Interviewer: Which surface of the target does this antibody Fv cover?

Designer: The target is a bacterial MmcQ/YjbR family DNA-binding protein. The Fv covers several strands and their neighboring loops and helices, where aromatic and aliphatic side chains lie among lysines. All structures and outcomes here come from computation, not experiment.

Interviewer: The target sequence is: MSFSGATEEVQWEDHLLFKVGGKIFVISALDNTAENMMSMKCDPEIFDELVESEGIVPAPYLAKAKWIAVKKNCRLKPAELKALIKTSYNLVFQKLPKRVKTEIQFPS

The starting design is: VH: EVQLVESGGGLVQPGGSLRLSCVASGFTGRLLSENWVRQAPGKGLEWLSYINDLFDLIYYADSVKGRFTISRDNAKNSMYLQMNSLRAEDTAVYYCVRGDTVTDSSGYPYITASWGQGTLVTVSS VL: DIVMTQSPLSLPVTPGEPASISCRSSQSVRILGNNSLDWYLQKPGQSPQLLIYLASKRASGVPDRFSGSGSGTDFTLKISRVEAEDVGVYYCMQTRDLLTFGQGTRLEIK

In silico complex, binder last:
């Protein structure tokens, strides 16, 4: 993990949850047989176009919130996937309370 | 195991305010989707609001948007519904409904609902 | 916004006879290979209680005379032999996208 204040924990038996300020920004499957490899918050302006791509779908239960799920058969390059993860982190981080953002950026 | 207890209902005049509380016990505070649902006398069930603090998600039905505010206090394991500008048509039993994560043979969790006993709100002059 | 439509809205039944309630959704409620459709019974003066989850699975303590079927957008709750204790209002509810409810089916003994 290369994002400030990001933490991880195992939940739901078989998923890693990546959090910043107590809020989830990435869900990753631990089970390599899972159809959906990762889920993350997406920029709303590109959501409709992005979910038309092969291997990218609206995230289960989170489509209304403009979360995407990335399947193993997606055609994303590693850099493109990292950019989507970074976008998710930024979207979640920017909505955190100001005091929480300050603590993450300037830890005592 | 899971218990949900609503409180804060009562009689209030039109234009008034009430704050409903829902206290949950018997769970760990994992992924939690929490909802308010109401049922007017002799009517069906109406979803009002949703909160999921882990994903920073809050939604409202159009009928209450702008008048009702859902919130959560994780330390007290409590959810709240602040109801302002109350109208006669808001008279109903209000339920808190918590989505419990259950894992079945599907391998991905699904949501089933646990319901409280309800608290009555009466809006009348 | 997934609209749930139940039929019939009123269901008088002779005791011991079967009953069937239909629920249709405006969009598929299928997610992760499951049908996210639950059935509830609200007995007079009580909170709704879960009967069937994932369209077809009986909740704990529910008699096997209750069964659910269907997939995608069309679902059915069946009671093989109606008993007096089955009186109440039956609701279908989808959990794929928030919660939405059917209008309710009032089951009465005639």
């Amino acid at each position: 993990m290369s994002f400030s204040g990001a933490t991880e924990e195992v939940q739901w038996e078989d998923h890693l949850l990546f959090k910043v300020g107590g809020k989830i920004f990435v869900i990753s499957a631990l089970d390599n047989t899972a159809e959906n490899m990762m889920s993350m918050k997406c920029d709303p302006e590109i959501f409709d176009e992005l979910v038309e791509s092969e291997g990218i779908v609206p995230a289960p239960y989170l489509a209304k919130a403009k979360w995407i799920a990335v399947k193993k058969n997606c055609r994303l390059k590693p850099a493109e996937l990292k950019a989507l993860i970074k976008t998710s982190y930024n979207l979640v981080f920017q909505k955190l309370p100001k005091r929480v953002k300050t603590e993450i950026q300037f830890p005592s | 195991e899971v218990q949900l207890v609503e409180s804060g209902g009562g009689l209030v005049q039109p234009g008034g305010s009430l704050r409903l509380s829902c206290v949950a016990s018997g769970f760990t505070g994992r992924l939690l989707s929490e909802n308010w649902v109401r049922q007017a006398p002799g009517k069906g069930l109406e979803w009002l609001s949703y909160i999921n603090d882990l994903f920073d998600l809050i939604y409202y039905a159009d009928s209450v948007k702008g008048r009702f505010t859902i919130s959560r206090d994780n330390a007290k394991n409590s959810m709240y519904l602040q109801m302002n500008s109350l109208r006669a048509e808001d008279t109903a039993v209000y339920y808190c409904v918590r989505g419990d994560t259950v894992t079945d043979s599907s391998g991905y969790p699904y949501i089933t609902a646990s319901w409280g006993q309800g608290t009555l709100v009466t809006v009348s002059s | 916004d997934i609209v749930m439509t139940q039929s019939p809205l009123s269901l008088p039944v002779t005791p011991g006879e079967p009953a069937s309630i239909s629920c249709r959704s405006s969009q598929s409620v299928r997610i992760l290979g499951n049908n996210s459709l639950d059935w509830y019974l609200q007995k007079p003066g009580q909170s709704p209680q879960l009967l069937i989850y994932l369209a077809s699975k009986r909740a704990s303590g529910v008699p096997d005379r209750f069964s659910g079927s269907g997939s995608g957008t069309d679902f059915t709750l069946k009671i093989s032999r109606v008993e007096a204790e089955d009186v109440g209002v039956y609701y279908c509810m989808q959990t794929r996208d928030l919660l939405t409810f059917g209008q309710g089916t009032r089951l009465e003994i005639k």

Numbering is sequential along each chain; binder residues carry VH or VL, and the rest are the target's. In step one, what do VH L57Y and VL S36N do?

Designer: Predicted affinity decreases sharply. VH Leu57 in CDR-H2 rests against Ala65, and VL Ser36 in CDR-L1 grazes Tyr61. The variant has no reliable pose. Tyrosine may be too bulky there, but the changes cannot be separated. The starting design remains the running best.

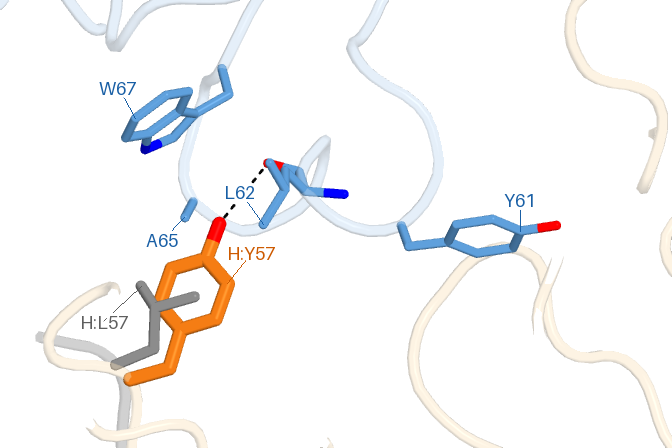
VH L57Y near target Tyr61, Leu62, Ala65 and Trp67, with the old side chain gray, the new one orange and the target's residues blue. The close-ups each come from a single predicted structure, whose polar contacts are dashed; the text follows the consensus of the predictions, so the two can differ.

Interviewer: What about VH Y108R with VL T95F?

Designer: The pair is far less likely to bind, by the model. VH Tyr108 in CDR-H3 has no lasting target contact, and VL Thr95 in CDR-L3 only brushes Tyr61. Such sparse contacts do not explain why the variant cannot be placed with confidence.

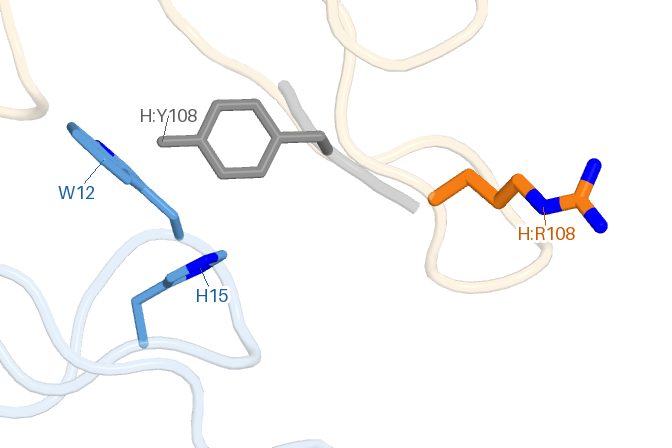
VH Y108R, overlaid on the earlier pose, near target Trp12 and His15.

Interviewer: And VH T103V with VH P109K, both in CDR-H3?

Designer: They are predicted to destabilize the complex greatly. The original residues just skim Glu13 and Tyr61, respectively, and no dependable pose emerges afterward. Removing proline might loosen the loop, though that is an inference.

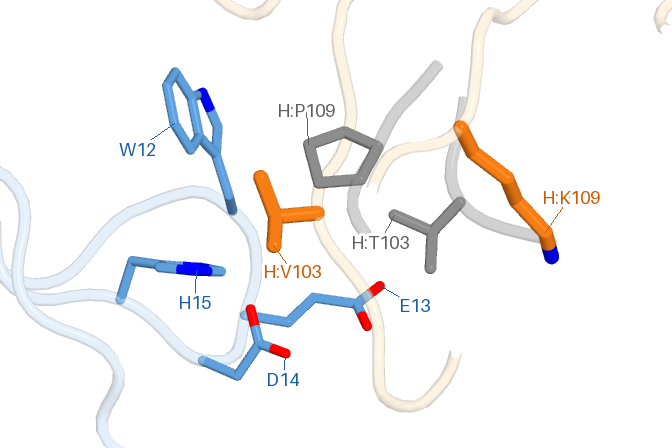
VH T103V and P109K, overlaid on the earlier pose, near target Trp12, Glu13, Asp14 and His15.

Interviewer: How do VH R30K and VH L54Q fare?

Designer: Predicted affinity decreases steeply, and the pose becomes uncertain. VH Arg30 in CDR-H1 lightly touches Gln11 and Trp12. VH Leu54 in CDR-H2 lies against Ile24, and their backbones share a hydrogen bond. Polar glutamine may be a poor neighbor for that isoleucine.

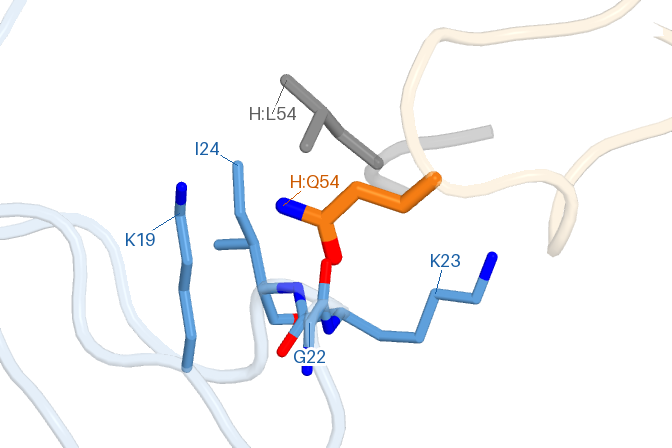
VH L54Q, overlaid on the earlier pose, near target Lys19, Gly22, Lys23 and Ile24.

Interviewer: What follows from VH Y59D and VL I31F?

Designer: By the model, this variant is much less likely to bind. VH Tyr59 leans on Lys64, while VL Ile31 fits against Pro60 and Tyr61. Aspartate gives up a broad ring and phenylalanine adds bulk; either could explain the lack of a trustworthy pose.

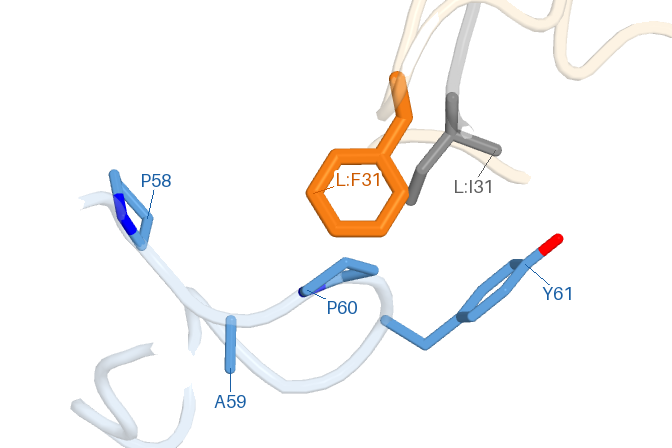
VL I31F, overlaid on the earlier pose, near target Pro60 and Tyr61.

Interviewer: Suppose the changes are VH D53S and VH Y59R?

Designer: Predicted affinity again decreases sharply, with no settled pose. VH Asp53 forms a salt bridge and a backbone hydrogen bond with Lys23, and serine cannot supply the charge. Both replacements of VH Tyr59 remove the ring beside Lys64, which may matter, though neither comes alone. The running best is still the starting design.

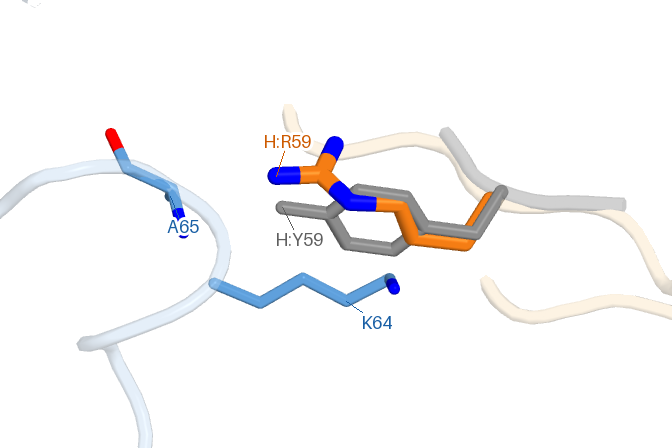
VH Y59R, overlaid on the earlier pose, near target Lys64 and Ala65.

Interviewer: What happens with VH L54A and VH D56Q?

Designer: Predicted affinity increases, making this the running best. VH Ala54 keeps both the backbone bond and the nonpolar contact with Ile24. VH Gln56 stays against Lys23 but trades aspartate's salt bridge to Lys95 for packing and a backbone hydrogen bond with that lysine. It also hydrogen-bonds to Val92's backbone, plausibly because its amide is longer and can donate hydrogen. Elsewhere, VH Gly29 bonds to Gln11, VH Leu31 reaches Ile24 and VH Thr101 meets Trp12. The credit belongs to the pair.

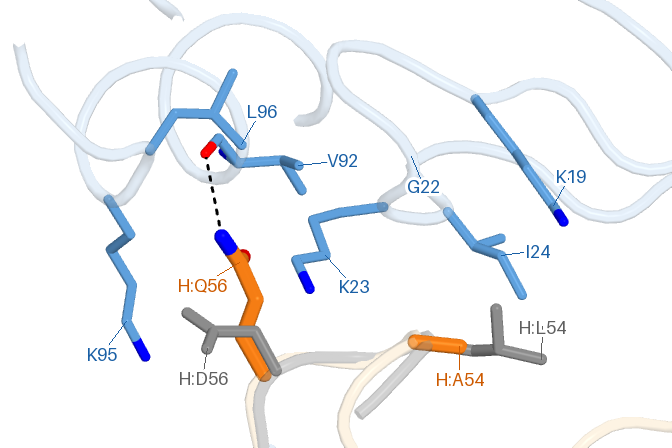
VH D56Q and L54A near target Lys23, Ile24, Val92 and Lys95.

Interviewer: On that design, what do VH R30K and VH L31P do?

Designer: Predicted affinity is essentially unchanged, so neither is kept. VH Lys30 gives up arginine's contact with Trp12 and sits near the like-charged Lys19. VH Pro31 loses leucine's contacts with Trp12, Leu17 and Ile24. The VH Gly29 and VH Thr101 contacts also go, but VH Leu32 meets Trp12 and VH Gln56 settles against Val92, perhaps compensating.

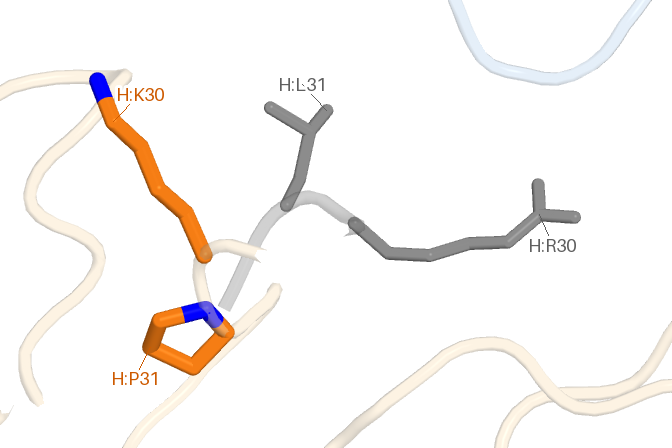
VH L31P and R30K, with the old binder overlaid on the new pose and no target residue near enough to draw.

Interviewer: How about VH T101M with VL N35S?

Designer: These are predicted to stabilize the complex, and both enter the running best. VH position 101, in CDR-H3, switches from Trp12 to Tyr61, where flexible methionine suits an aromatic face. VL position 35 makes no persistent contact either way, so methionine is the likelier contributor. VH Gln56 gains packing against Val92, while VH Leu31 leaves Trp12 and Ile24, and VH Gly29 loses its bond.

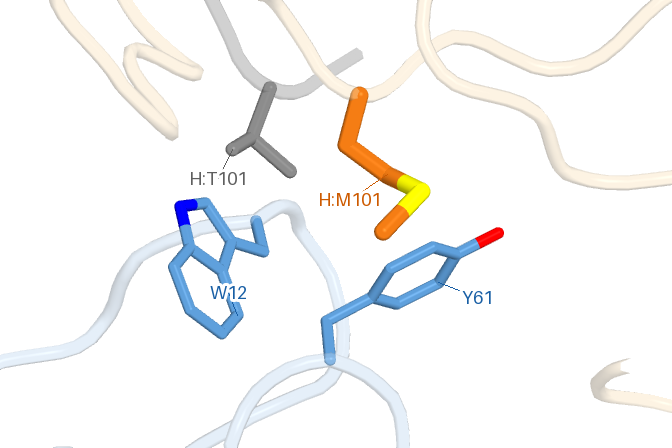
VH T101M near target Trp12 and Tyr61.

Interviewer: And VH R30S with VH T103K?

Designer: The design is more likely to bind, by the model, and becomes the running best. VH Ser30 exchanges arginine's Trp12 contact for a hydrogen bond to Glu9. VH Lys103, where threonine had no stable contact, lies along Trp12 and forms a salt bridge with Asp14. Its hydrocarbon stem suits the ring and its charged tip suits the acid. VH Met101 also reaches Trp12, VH Leu31 meets Gln11, and VL Ser36 hydrogen-bonds to Tyr61.

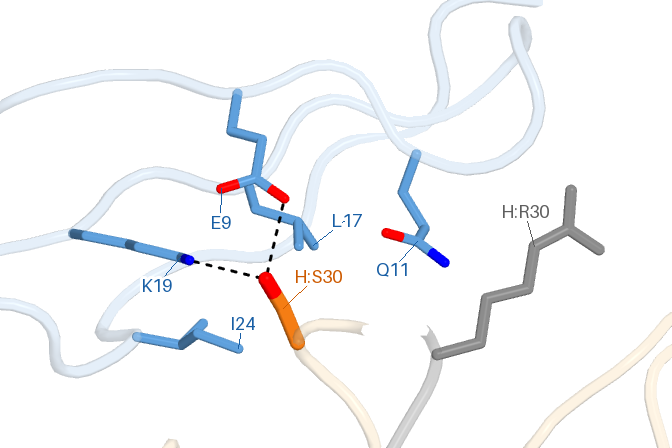
VH R30S, with the old binder overlaid on the new pose, near target Glu9, Gln11 and Lys19.

Interviewer: What comes of VH A54F and VH K103I?

Designer: Predicted affinity decreases, so they are not carried forward. VH Phe54 makes the same Ile24 contacts as alanine. VH Ile103 still touches Trp12 but cannot pair with Asp14. That lost salt bridge is a plausible cause, and a new contact between VH Pro109 and Tyr61 does not rescue the design.

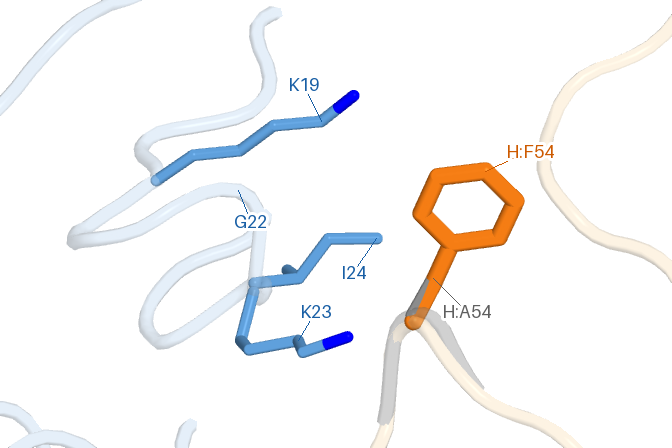
VH A54F near target Lys19, Gly22, Lys23 and Ile24.

Interviewer: What if VH K103I comes with VH Q56E?

Designer: That combination is predicted to destabilize the complex severely. The Asp14 salt bridge goes again, and VH Pro109 again meets Tyr61. VH Glu56 keeps the Lys23 and Lys95 contacts but loses Val92 entirely. A carboxylate cannot donate a hydrogen bond to a backbone carbonyl, which may explain the deeper fall.

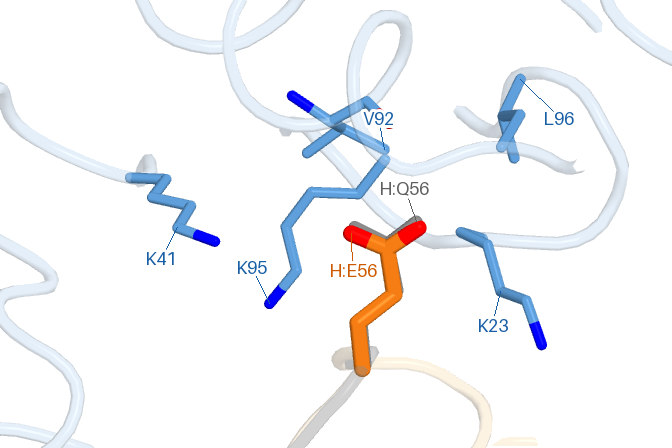
VH Q56E near target Lys23, Val92 and Lys95.

Interviewer: What is the effect of VH M101G and VL L98V?

Designer: The model makes this variant less likely to bind. VH Gly101 forms a backbone hydrogen bond to Trp12 but lacks methionine's packing against Trp12 and Tyr61. The shorter VL Val98, in CDR-L3, no longer holds Lys64. VH Ser30 picks up Trp12, but VH Lys103 leaves it, VH Leu31 leaves Gln11, and VL Ser36 loses its Tyr61 bond. Both truncations probably thin the interface.

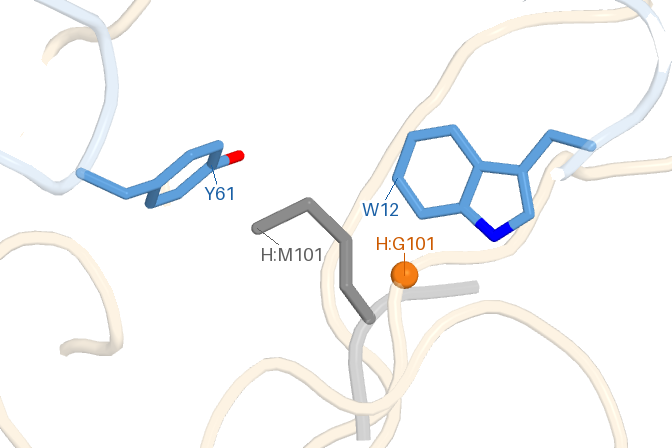
VH M101G near target Trp12 and Tyr61.

Interviewer: And VH F55N with VH P109L?

Designer: There is a large decrease in predicted affinity, and no convincing pose. VH Phe55 in CDR-H2 nestles among Ile24, Ile27, Leu62 and Trp67, a hydrophobic pocket ill suited to asparagine. VH Pro109 only grazes Trp12 and Tyr61, but its loss could also matter through loop shape.

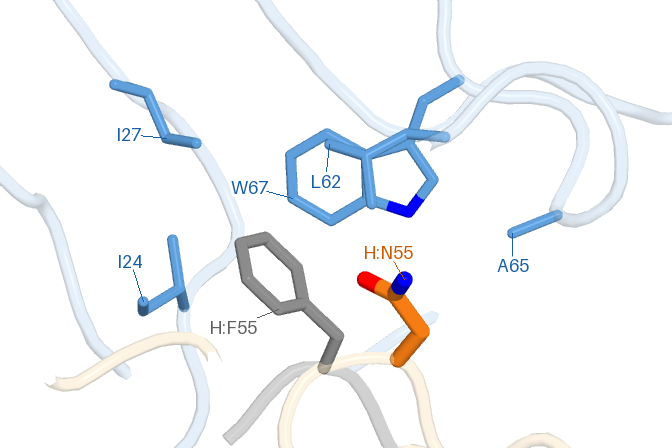
VH F55N near target Ile24, Ile27, Leu62 and Trp67.

Interviewer: How does VH F55W do alongside VL L32G?

Designer: Together they are predicted to destabilize the complex strongly. VH Trp55 touches the same pocket residues as phenylalanine, while VL Gly32 loses leucine's contact with Pro60. The larger ring may fit poorly, or glycine may slacken CDR-L1; the contacts cannot settle which.

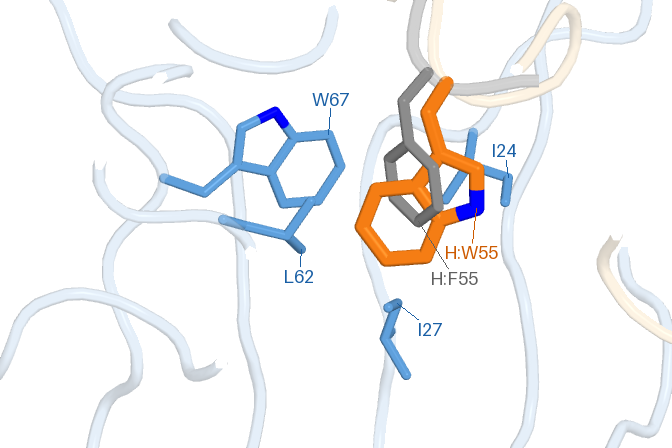
VH F55W near target Ile24, Ile27, Leu62 and Trp67.

Interviewer: What about VH Q56D with VH M101S?

Designer: By the model, binding is far less likely. VH Asp56 retains only Lys23, losing Val92 and Lys95. VH Ser101 touches Trp12 and bonds to it through the backbone, but gives up Tyr61. This pair undoes contacts on separate parts of the target, and both losses may count.

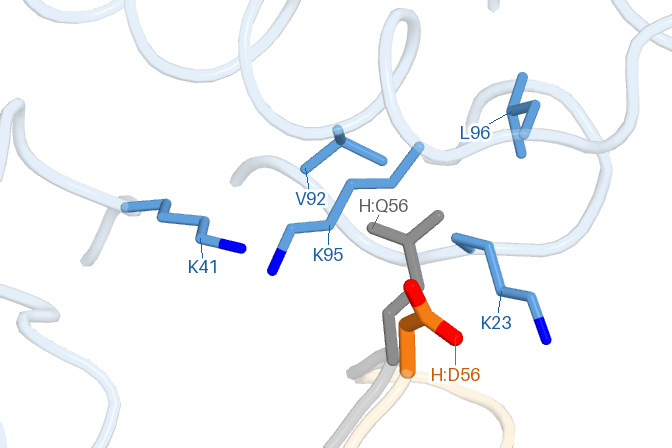
VH Q56D near target Lys23, Val92 and Lys95.

Interviewer: Which design is best overall?

Designer: The one from step ten, carrying VH R30S, L54A, D56Q, T101M and T103K, plus VL N35S. Its predicted affinity is far above the starting design's, and its modelled interface is confident.

Its sequence is: VH: EVQLVESGGGLVQPGGSLRLSCVASGFTGSLLSENWVRQAPGKGLEWLSYINDAFQLIYYADSVKGRFTISRDNAKNSMYLQMNSLRAEDTAVYYCVRGDMVKDSSGYPYITASWGQGTLVTVSS VL: DIVMTQSPLSLPVTPGEPASISCRSSQSVRILGNSSLDWYLQKPGQSPQLLIYLASKRASGVPDRFSGSGSGTDFTLKISRVEAEDVGVYYCMQTRDLLTFGQGTRLEIK

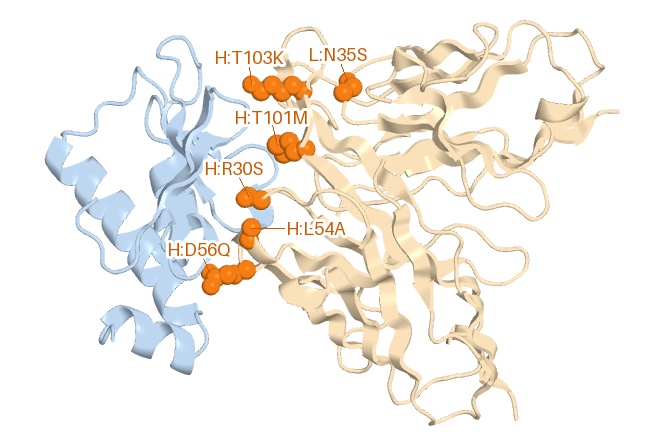
The final complex, with the target pale blue, the binder pale orange and side chains that differ from the start as orange spheres.

Interviewer: What does this target want from a binder?

Designer: Every step pairs its changes, so single-position preferences are inferences. The predictions favor a CDR-H2 core with VH Phe55 in the hydrophobic pocket, VH Asp53 paired with Lys23, a small VH Ala54 backbone-bonded to Ile24, and the neutral amide of VH Gln56 reaching Val92. In CDR-H3, they favor a long nonpolar VH Met101 spanning Trp12 and Tyr61, and a positive VH Lys103 for Asp14. Around these, VH Ser30 bonds to Glu9, VH Leu57 covers Ala65, VH Tyr59 and VL Leu98 flank Lys64, and VL Ile31 and VL Leu32 cover Pro60.

The predictions disfavor acids at VH 56 despite the nearby lysines, short residues at VH 101, isoleucine at VH 103, and replacing VH Phe55, VH Tyr59 or VH Pro109.